# Designing an antibody Fv against a YlbF/YmcA protein

Our target is the control of competence regulator ComK, YlbF/YmcA, from Seinonella peptonophila.

Target sequence: MKSITLRITGDQERIAFQCLHLRKESLEVKLKEKSAAHQSMIRYEIKLINQLLIQLMGSEAQYDPMLL

Starting Fv, numbered sequentially along each chain: VH: EVQLQQSGGELAKPGASVKMSCKSSGYSFTKYAIHWAKQAAGAGLEWIGYIVPKFDFAAYNAAFKGKATLAADKSSSTAYMAAAALTSEDSAVYYCAREYNGSLLYWGQGTTLTVSS VL: DVLMTQAPLTLPVSLGDQASISCRSSQAVQDDDGDTSVEWYLQKPGQSPALLIYKVSNRFSGVPDRFSGSGSGTDFTLKISRVEAEDLGVYYCFQKWFTRMTFGGGTKLEIK

Predicted complex (target, then binder):
Amino acid sequence: MKSITLRITGDQERIAFQCLHLRKESLEVKLKEKSAAHQSMIRYEIKLINQLLIQLMGSEAQYDPMLL
Amino acid sequence: EVQLQQSGGELAKPGASVKMSCKSSGYSFTKYAIHWAKQAAGAGLEWIGYIVPKFDFAAYNAAFKGKATLAADKSSSTAYMAAAALTSEDSAVYYCAREYNGSLLYWGQGTTLTVSS
Amino acid sequence: DVLMTQAPLTLPVSLGDQASISCRSSQAVQDDDGDTSVEWYLQKPGQSPALLIYKVSNRFSGVPDRFSGSGSGTDFTLKISRVEAEDLGVYYCFQKWFTRMTFGGGTKLEIK
């Protein structure tokens, strides 16, 4: 696993979030239209996007002790 | 303790606008999405959309695009839902709820909107 | 959009009865990990909705074990083994398919 540190403004961070979310939405549309093999590739890309979105949100949100 | 406190009930005339609030406490406001749902009298729940307060990013159910607007104020830990061009079909109880991994765990008490002719 | 169809719309029962509520989606609802994000909520009279079941069959913390969820594909079921007075209200199924979220129409559990 690589760790990369970026020095970005708050506006750049917000734009990154928006772009990732828009890409995810576009892939969700393609998922409905593609064969099973293409769907596997699309699901993998969506998984990677969701991991990045979670990091932008702060991963602590996933460990709410009320659910464990 | 996580709490969502919604604003008081609203009376409005057709054609007016409304803005209701959902004040959060007991958690880091910017770390979770806030969802909104509508429940008209005698009807079920209908998902409106969510806002991500950290980035002021909102996503909407297509049925509510152009009707509802979601916003967040990070300084007051408060989410807002506004609606314009009100009709009697907008009369409902509106809920906010905090997301965790897709689940709507914490709900506000609801805000009743009545649009009278 | 994914439609969630619940049946029955009204379920009259006697206390102690077994109850079964169905929810059918218009398409399969799997997330990016292949998990199915179907949930059940109960709205008791005069209250806000509350989470009962997540990811088809997992009881949320504090939910009694008389509640069970099951299903796969497009067909999902909530069962209550012995209905108690505190279980009365409206049950909603809820799905998340990527960025799309939909409630079912609701099932009112009420006394005969």

Every structure and every change in binding we discuss is computed, not measured.

## VH CDR1 and CDR2

We begin with VH A33T, which comes out ahead of the starting Fv in the prediction. The alanine has no steady contact, whereas threonine rests against the target's Tyr63. The slightly larger side chain probably bridges a gap to that ring. This mutant becomes our working design.

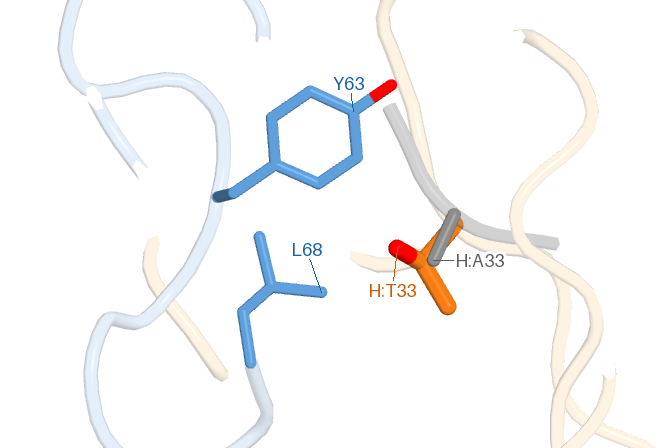
VH A33T beside target Tyr63 and Leu68, with the old side chain in gray, the new one in orange and target residues in blue. The close-ups each come from a single predicted structure, whose polar contacts are dashed; some don't hold up in repeat predictions, and the text doesn't count them.

Now take VH K54V, F57R and A59P together. Predicted binding is far weaker. In the working design, VH Lys54 forms a salt bridge with target Glu13 and a hydrogen bond to the Leu56 backbone. VH Phe57 lies against target Phe17, Gln18 and His21, while VH Ala59 only grazes the surface. The mutant cannot be placed reliably, so we can only suspect the missing lysine, the new arginine or a backbone strained by proline. We keep none of them.

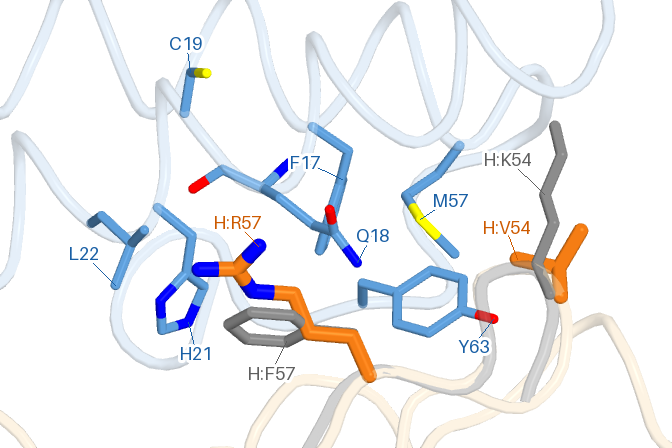
VH K54V and F57R, overlaid on the earlier pose near target Phe17, Gln18, His21 and Met57.

## VH CDR2 and the VL loops

Combining VH F57V with VL Q30D and R100Y is expected to enhance affinity. Valine touches the same target residues as the phenylalanine did, so a ring seems unnecessary there. VL Asp30 loses the backbone hydrogen bond that glutamine made to target Arg43. VL Tyr100 settles against target Glu28 and Lys32, where arginine had put a positive charge close to that lysine.

The pose also shifts, and VH Phe55 gains a backbone hydrogen bond to target Gln18. Relief of charge repulsion is plausible, but we cannot divide the credit. All three substitutions go forward.

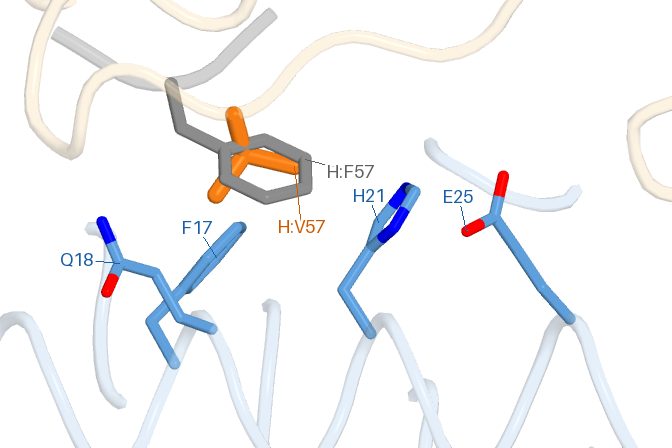
VH F57V with target Phe17, Gln18, His21 and Glu25.

VH V52T underperforms in silico by a wide margin. Both side chains sit against target Phe17 and Met57, and they are almost the same shape. Threonine, however, brings a hydroxyl to a greasy patch, where it probably sheds water without finding a partner. The backbone hydrogen bond from VH Phe55 to target Gln18 also disappears. Valine stays.

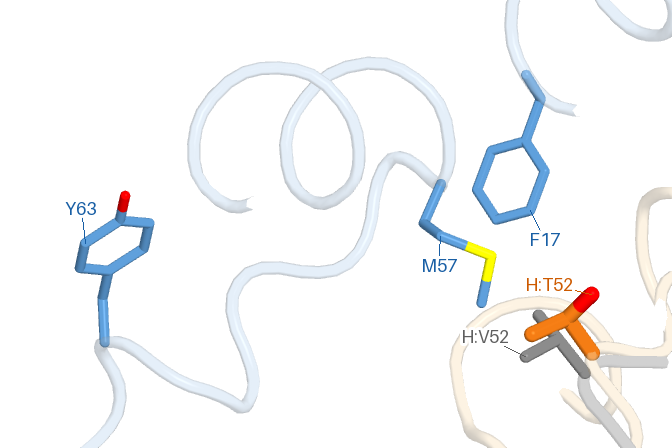
VH V52T with target Phe17, Met57 and Tyr63.

Next we pair VH Y50S with VL D35Y and F98I, and the mutant comes out far behind in the prediction. VH Tyr50 had been hydrogen-bonded to target His21, and VL Phe98 had covered target Glu28, Leu31, Arg43 and Ile46. VL Asp35 had no regular partner. Removing two aromatic contacts may be the cost, although there is no trustworthy structure to check. The working design stands.

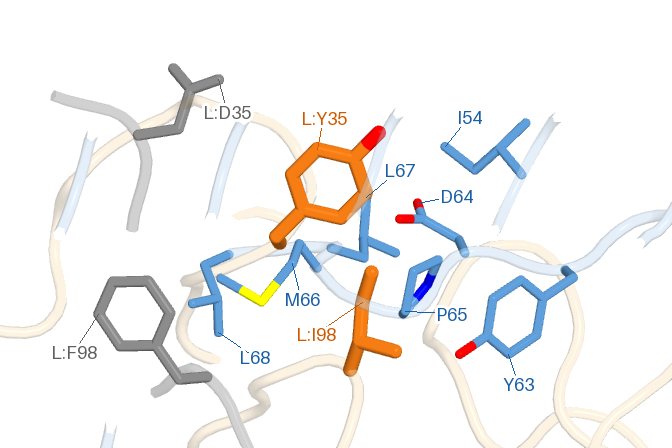
VL F98I and D35Y, overlaid on the earlier pose with target Ile54 and Tyr63 through Leu68.

With VH F55M and N101G plus VL D35R, predicted binding is about the same. Methionine preserves the phenylalanine's contacts with target Glu13, Arg14, Phe17, Leu56 and Met57, which suggests that a flexible hydrophobic side chain can serve here. VH Gly101 and VL Arg35 merely brush the target's tail, replacing residues that did little. Elsewhere, VL Asp31 gains a backbone hydrogen bond to target Arg43, while VH Lys74 approaches the like-charged target Arg14. We do not adopt this mutant.

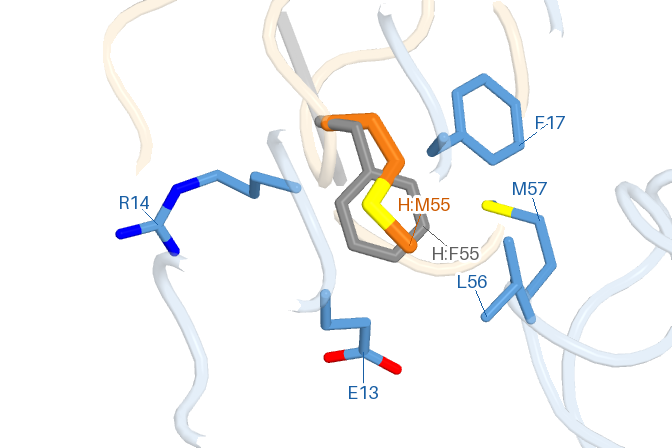
VH F55M among target Glu13, Arg14, Phe17, Leu56 and Met57.

At the same position, VH F55E is expected to reduce affinity sharply. No dependable pose emerges, but consider the site that phenylalanine occupies. Glutamate would bring a negative charge close to target Glu13 and against the nonpolar Phe17, Leu56 and Met57. That mismatch is the likely problem, and we retain phenylalanine.

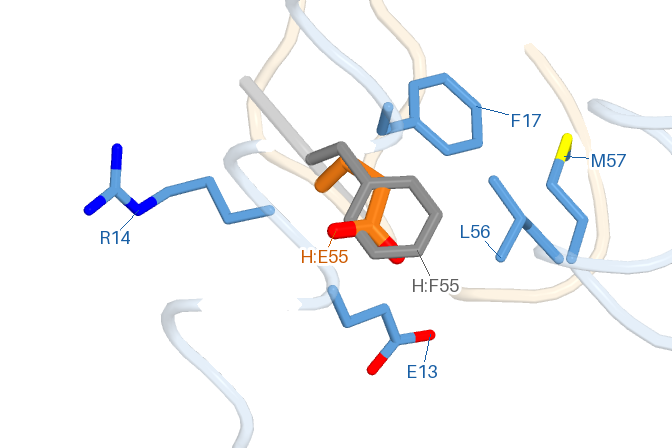
VH F55E with target Glu13, Arg14, Phe17, Leu56 and Met57.

## The CDR3 loops and the target's tail

Our next mutant carries VH Y100M with VL K96S and Y100K, and it outperforms the working design in silico. VH Met100 reaches target Leu68, where the tyrosine had no lasting contact. VL position 96 has no steady partner before or after, and VL Lys100 gives up the tyrosine's contacts with target Glu28 and Lys32.

The Fv shifts as well. VL Ala28 gains a backbone hydrogen bond to target Arg43, VL Asp31 meets target Lys47, and VL Asp32 hydrogen-bonds to target Ser40. Meanwhile, VH Phe55, VL Trp97 and VL Phe98 surrender some contacts. The benefit may lie in this overall resettling, and we carry all three substitutions forward.

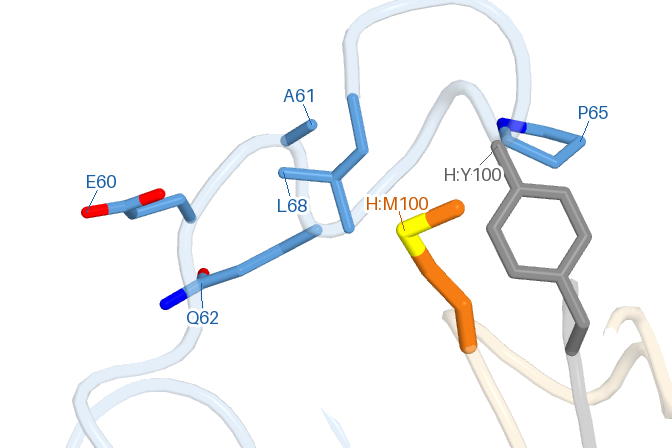
VH Y100M near target Glu60, Ala61, Gln62, Pro65 and Leu68.

VL F60W, in CDR2, leaves expected affinity essentially unchanged. Phenylalanine touches target Pro65 and Met66, while tryptophan touches only Pro65. The larger ring apparently finds nothing extra on this tail, so phenylalanine remains.

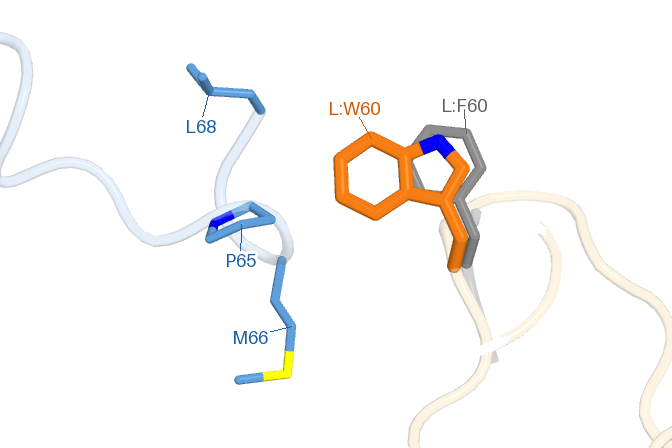
VL F60W beside target Pro65, Met66 and Leu68.

Make the substitution VL W97M, in CDR3, and predicted binding is weaker. Tryptophan spans target Leu31, Arg43 and Ile46, whereas methionine just skims Glu28. The recently gained VL CDR1 contacts with target Ser40, Arg43 and Lys47 go too. The broad ring may both cover the helices and support the neighbouring loop, and we keep it.

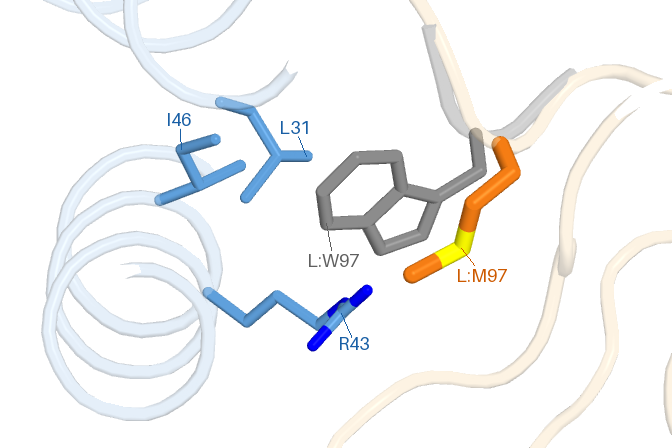
VL W97M with target Leu31, Arg43 and Ile46.

VH N101W, together with VL D30E and T99K, falls far behind in the prediction. Beforehand, VH Asn101 touches target Tyr63, and the VL Asp30 backbone bonds to target Arg43. VL Thr99 hydrogen-bonds to target Glu28 through both backbone and side chain. Larger residues could disrupt these close fits, but the mutant's placement is too uncertain to tell us which. We set it aside.

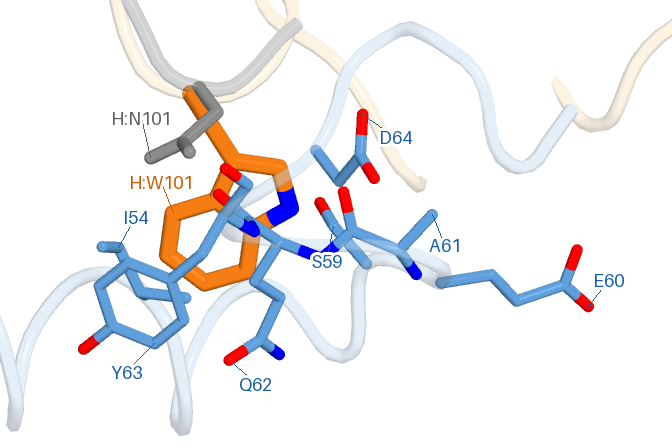
VH N101W, overlaid on the earlier pose with target Ile54 and Ser59 through Asp64.

## The patch around target Glu13

VH F55Y gives stronger predicted binding. The ring keeps its contacts with target Glu13, Arg14, Phe17, Leu56 and Met57, and tyrosine adds hydrogen bonds to Glu13 and the Leu56 backbone. Its hydroxyl seems to suit the polar rim of this hydrophobic patch.

More distant changes may contribute. VH Lys31 meets target Gly58, VL Gln27 meets target Lys32, and VL Asp32 trades its bond to target Ser40 for a salt bridge with Lys47. Tyrosine joins the working design.

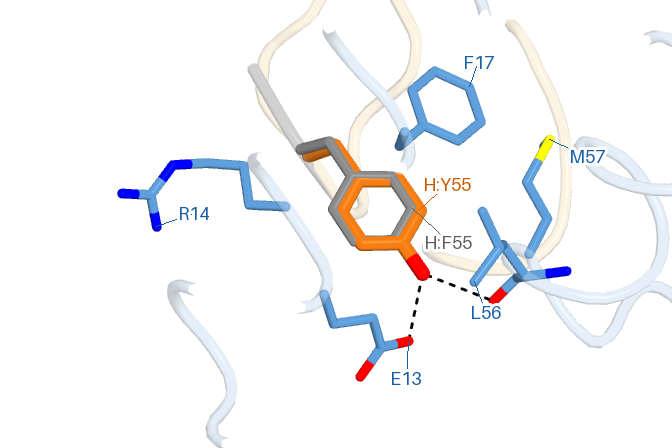
VH F55Y among target Glu13, Arg14, Phe17, Leu56 and Met57.

## The VL-facing helices and the VH loops

Now combine VH M100Q with VL D32S and F98Y. Affinity is expected to drop substantially. VH Gln100 loses the methionine's contact with target Asp64. VL Ser32 still touches target Tyr44, but gives up Arg43 and the salt bridge to Lys47. VL Tyr98 keeps the phenylalanine's partners, target Glu28 and Leu31. Removing an acid from this basic patch is a plausible cause, though the other substitutions could matter as much. None is retained.

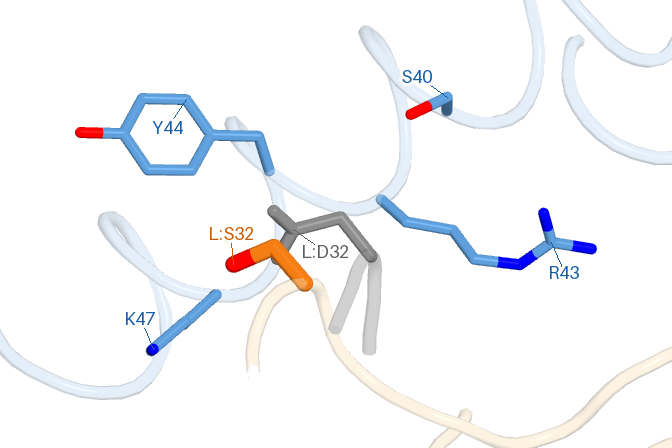
VL D32S with target Ser40, Arg43, Tyr44 and Lys47.

On its own, VL F98I underperforms heavily in silico. Isoleucine keeps target Glu28 and Leu31 and even adds Ile46, so the local contacts do not explain the result. However, VL Gln27, Asp31 and Asp32 lose contacts with target Lys32, Lys47 and Arg43, respectively. Perhaps the flat ring positions VL in a way that a branched side chain cannot. We stay with phenylalanine.

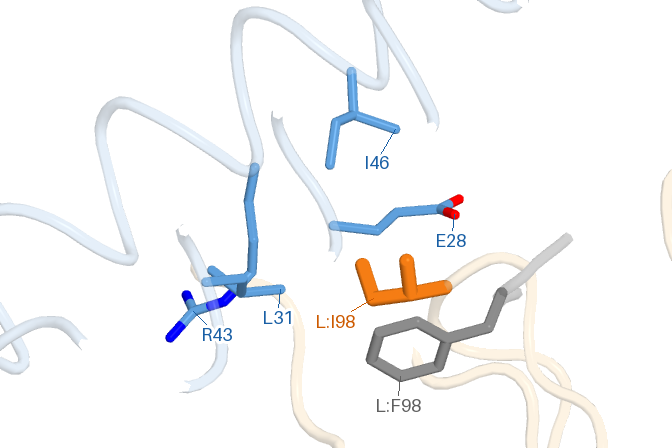
VL F98I with target Glu28, Leu31, Arg43 and Ile46.

For VH S103R with VL V29F and T99I, predicted binding is much weaker. VH Arg103 makes a new contact with target Leu67, and VL position 29 still only grazes target Arg43. VL Ile99 covers more of the target helix, from His21 to Glu28, and keeps the backbone hydrogen bond, but it lacks the hydroxyl that bonded to Glu28. VH Lys31, VL Asp31 and VL Asp32 lose contacts too. Extra surface apparently fails to repay these losses, and the working design is unchanged.

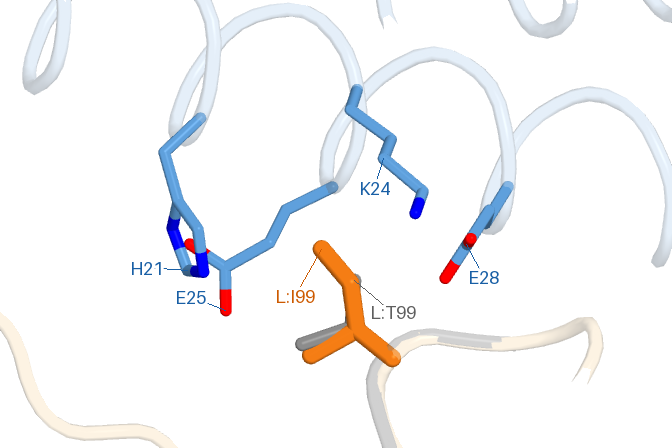
VL T99I along target His21, Lys24, Glu25 and Glu28.

VH Y55F and M100Y with VL V29A come out about level with the working design in the prediction. VH Phe55 lacks the tyrosine's hydrogen bonds and its contact with target Met57. VH Tyr100 touches target Asp64 as methionine did, and VL Ala29 loses a marginal contact with target Arg43. Since VH F55Y helped alone, the other substitutions may compensate for its reversal, though the contacts do not show how. We leave this mutant aside.

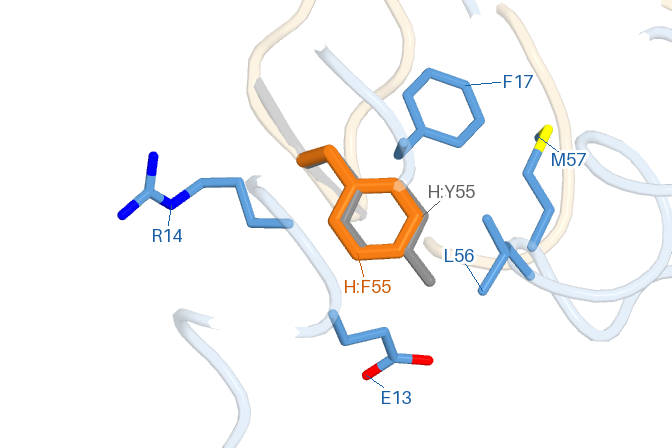
VH Y55F with target Glu13, Arg14, Phe17, Leu56 and Met57.

## The whole interface

The best design overall carries VH A33T, F55Y, F57V and Y100M, with VL Q30D, K96S and R100K. Its predicted binding is far stronger than that of the starting Fv, and its interface is modelled with confidence.

Final sequences: VH: EVQLQQSGGELAKPGASVKMSCKSSGYSFTKYTIHWAKQAAGAGLEWIGYIVPKYDVAAYNAAFKGKATLAADKSSSTAYMAAAALTSEDSAVYYCAREMNGSLLYWGQGTTLTVSS VL: DVLMTQAPLTLPVSLGDQASISCRSSQAVDDDDGDTSVEWYLQKPGQSPALLIYKVSNRFSGVPDRFSGSGSGTDFTLKISRVEAEDLGVYYCFQSWFTKMTFGGGTKLEIK

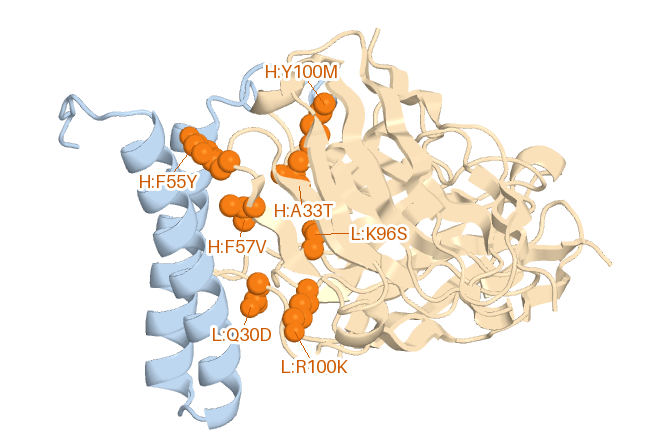
The final complex, with the target in pale blue, the Fv in pale orange and side chains that differ from the start as orange spheres.

So what does this target want? Around its Phe17 and Met57, the predictions favor a nonpolar valine at VH 52 and a large, uncharged residue at VH 55, with tyrosine ahead in the direct comparison. Valine appears sufficient at VH 57, and threonine is preferred to alanine at VH 33. The favored models also keep VH Lys54, Tyr50 and Lys31 paired with target Glu13, His21 and Glu60, respectively.

On the VL side, the predictions favor aromatic Trp97 and Phe98 over target Leu31. They also retain a small hydrogen-bonding residue at VL 99 for target Glu28, and aspartates in VL CDR1 for target Arg43 and Lys47, although that evidence comes from contacts and combined substitutions.

The changes to avoid, by these predictions, are a hydroxyl at VH 52, a negative charge at VH 55, and the loss of either ring at VL 97 or 98.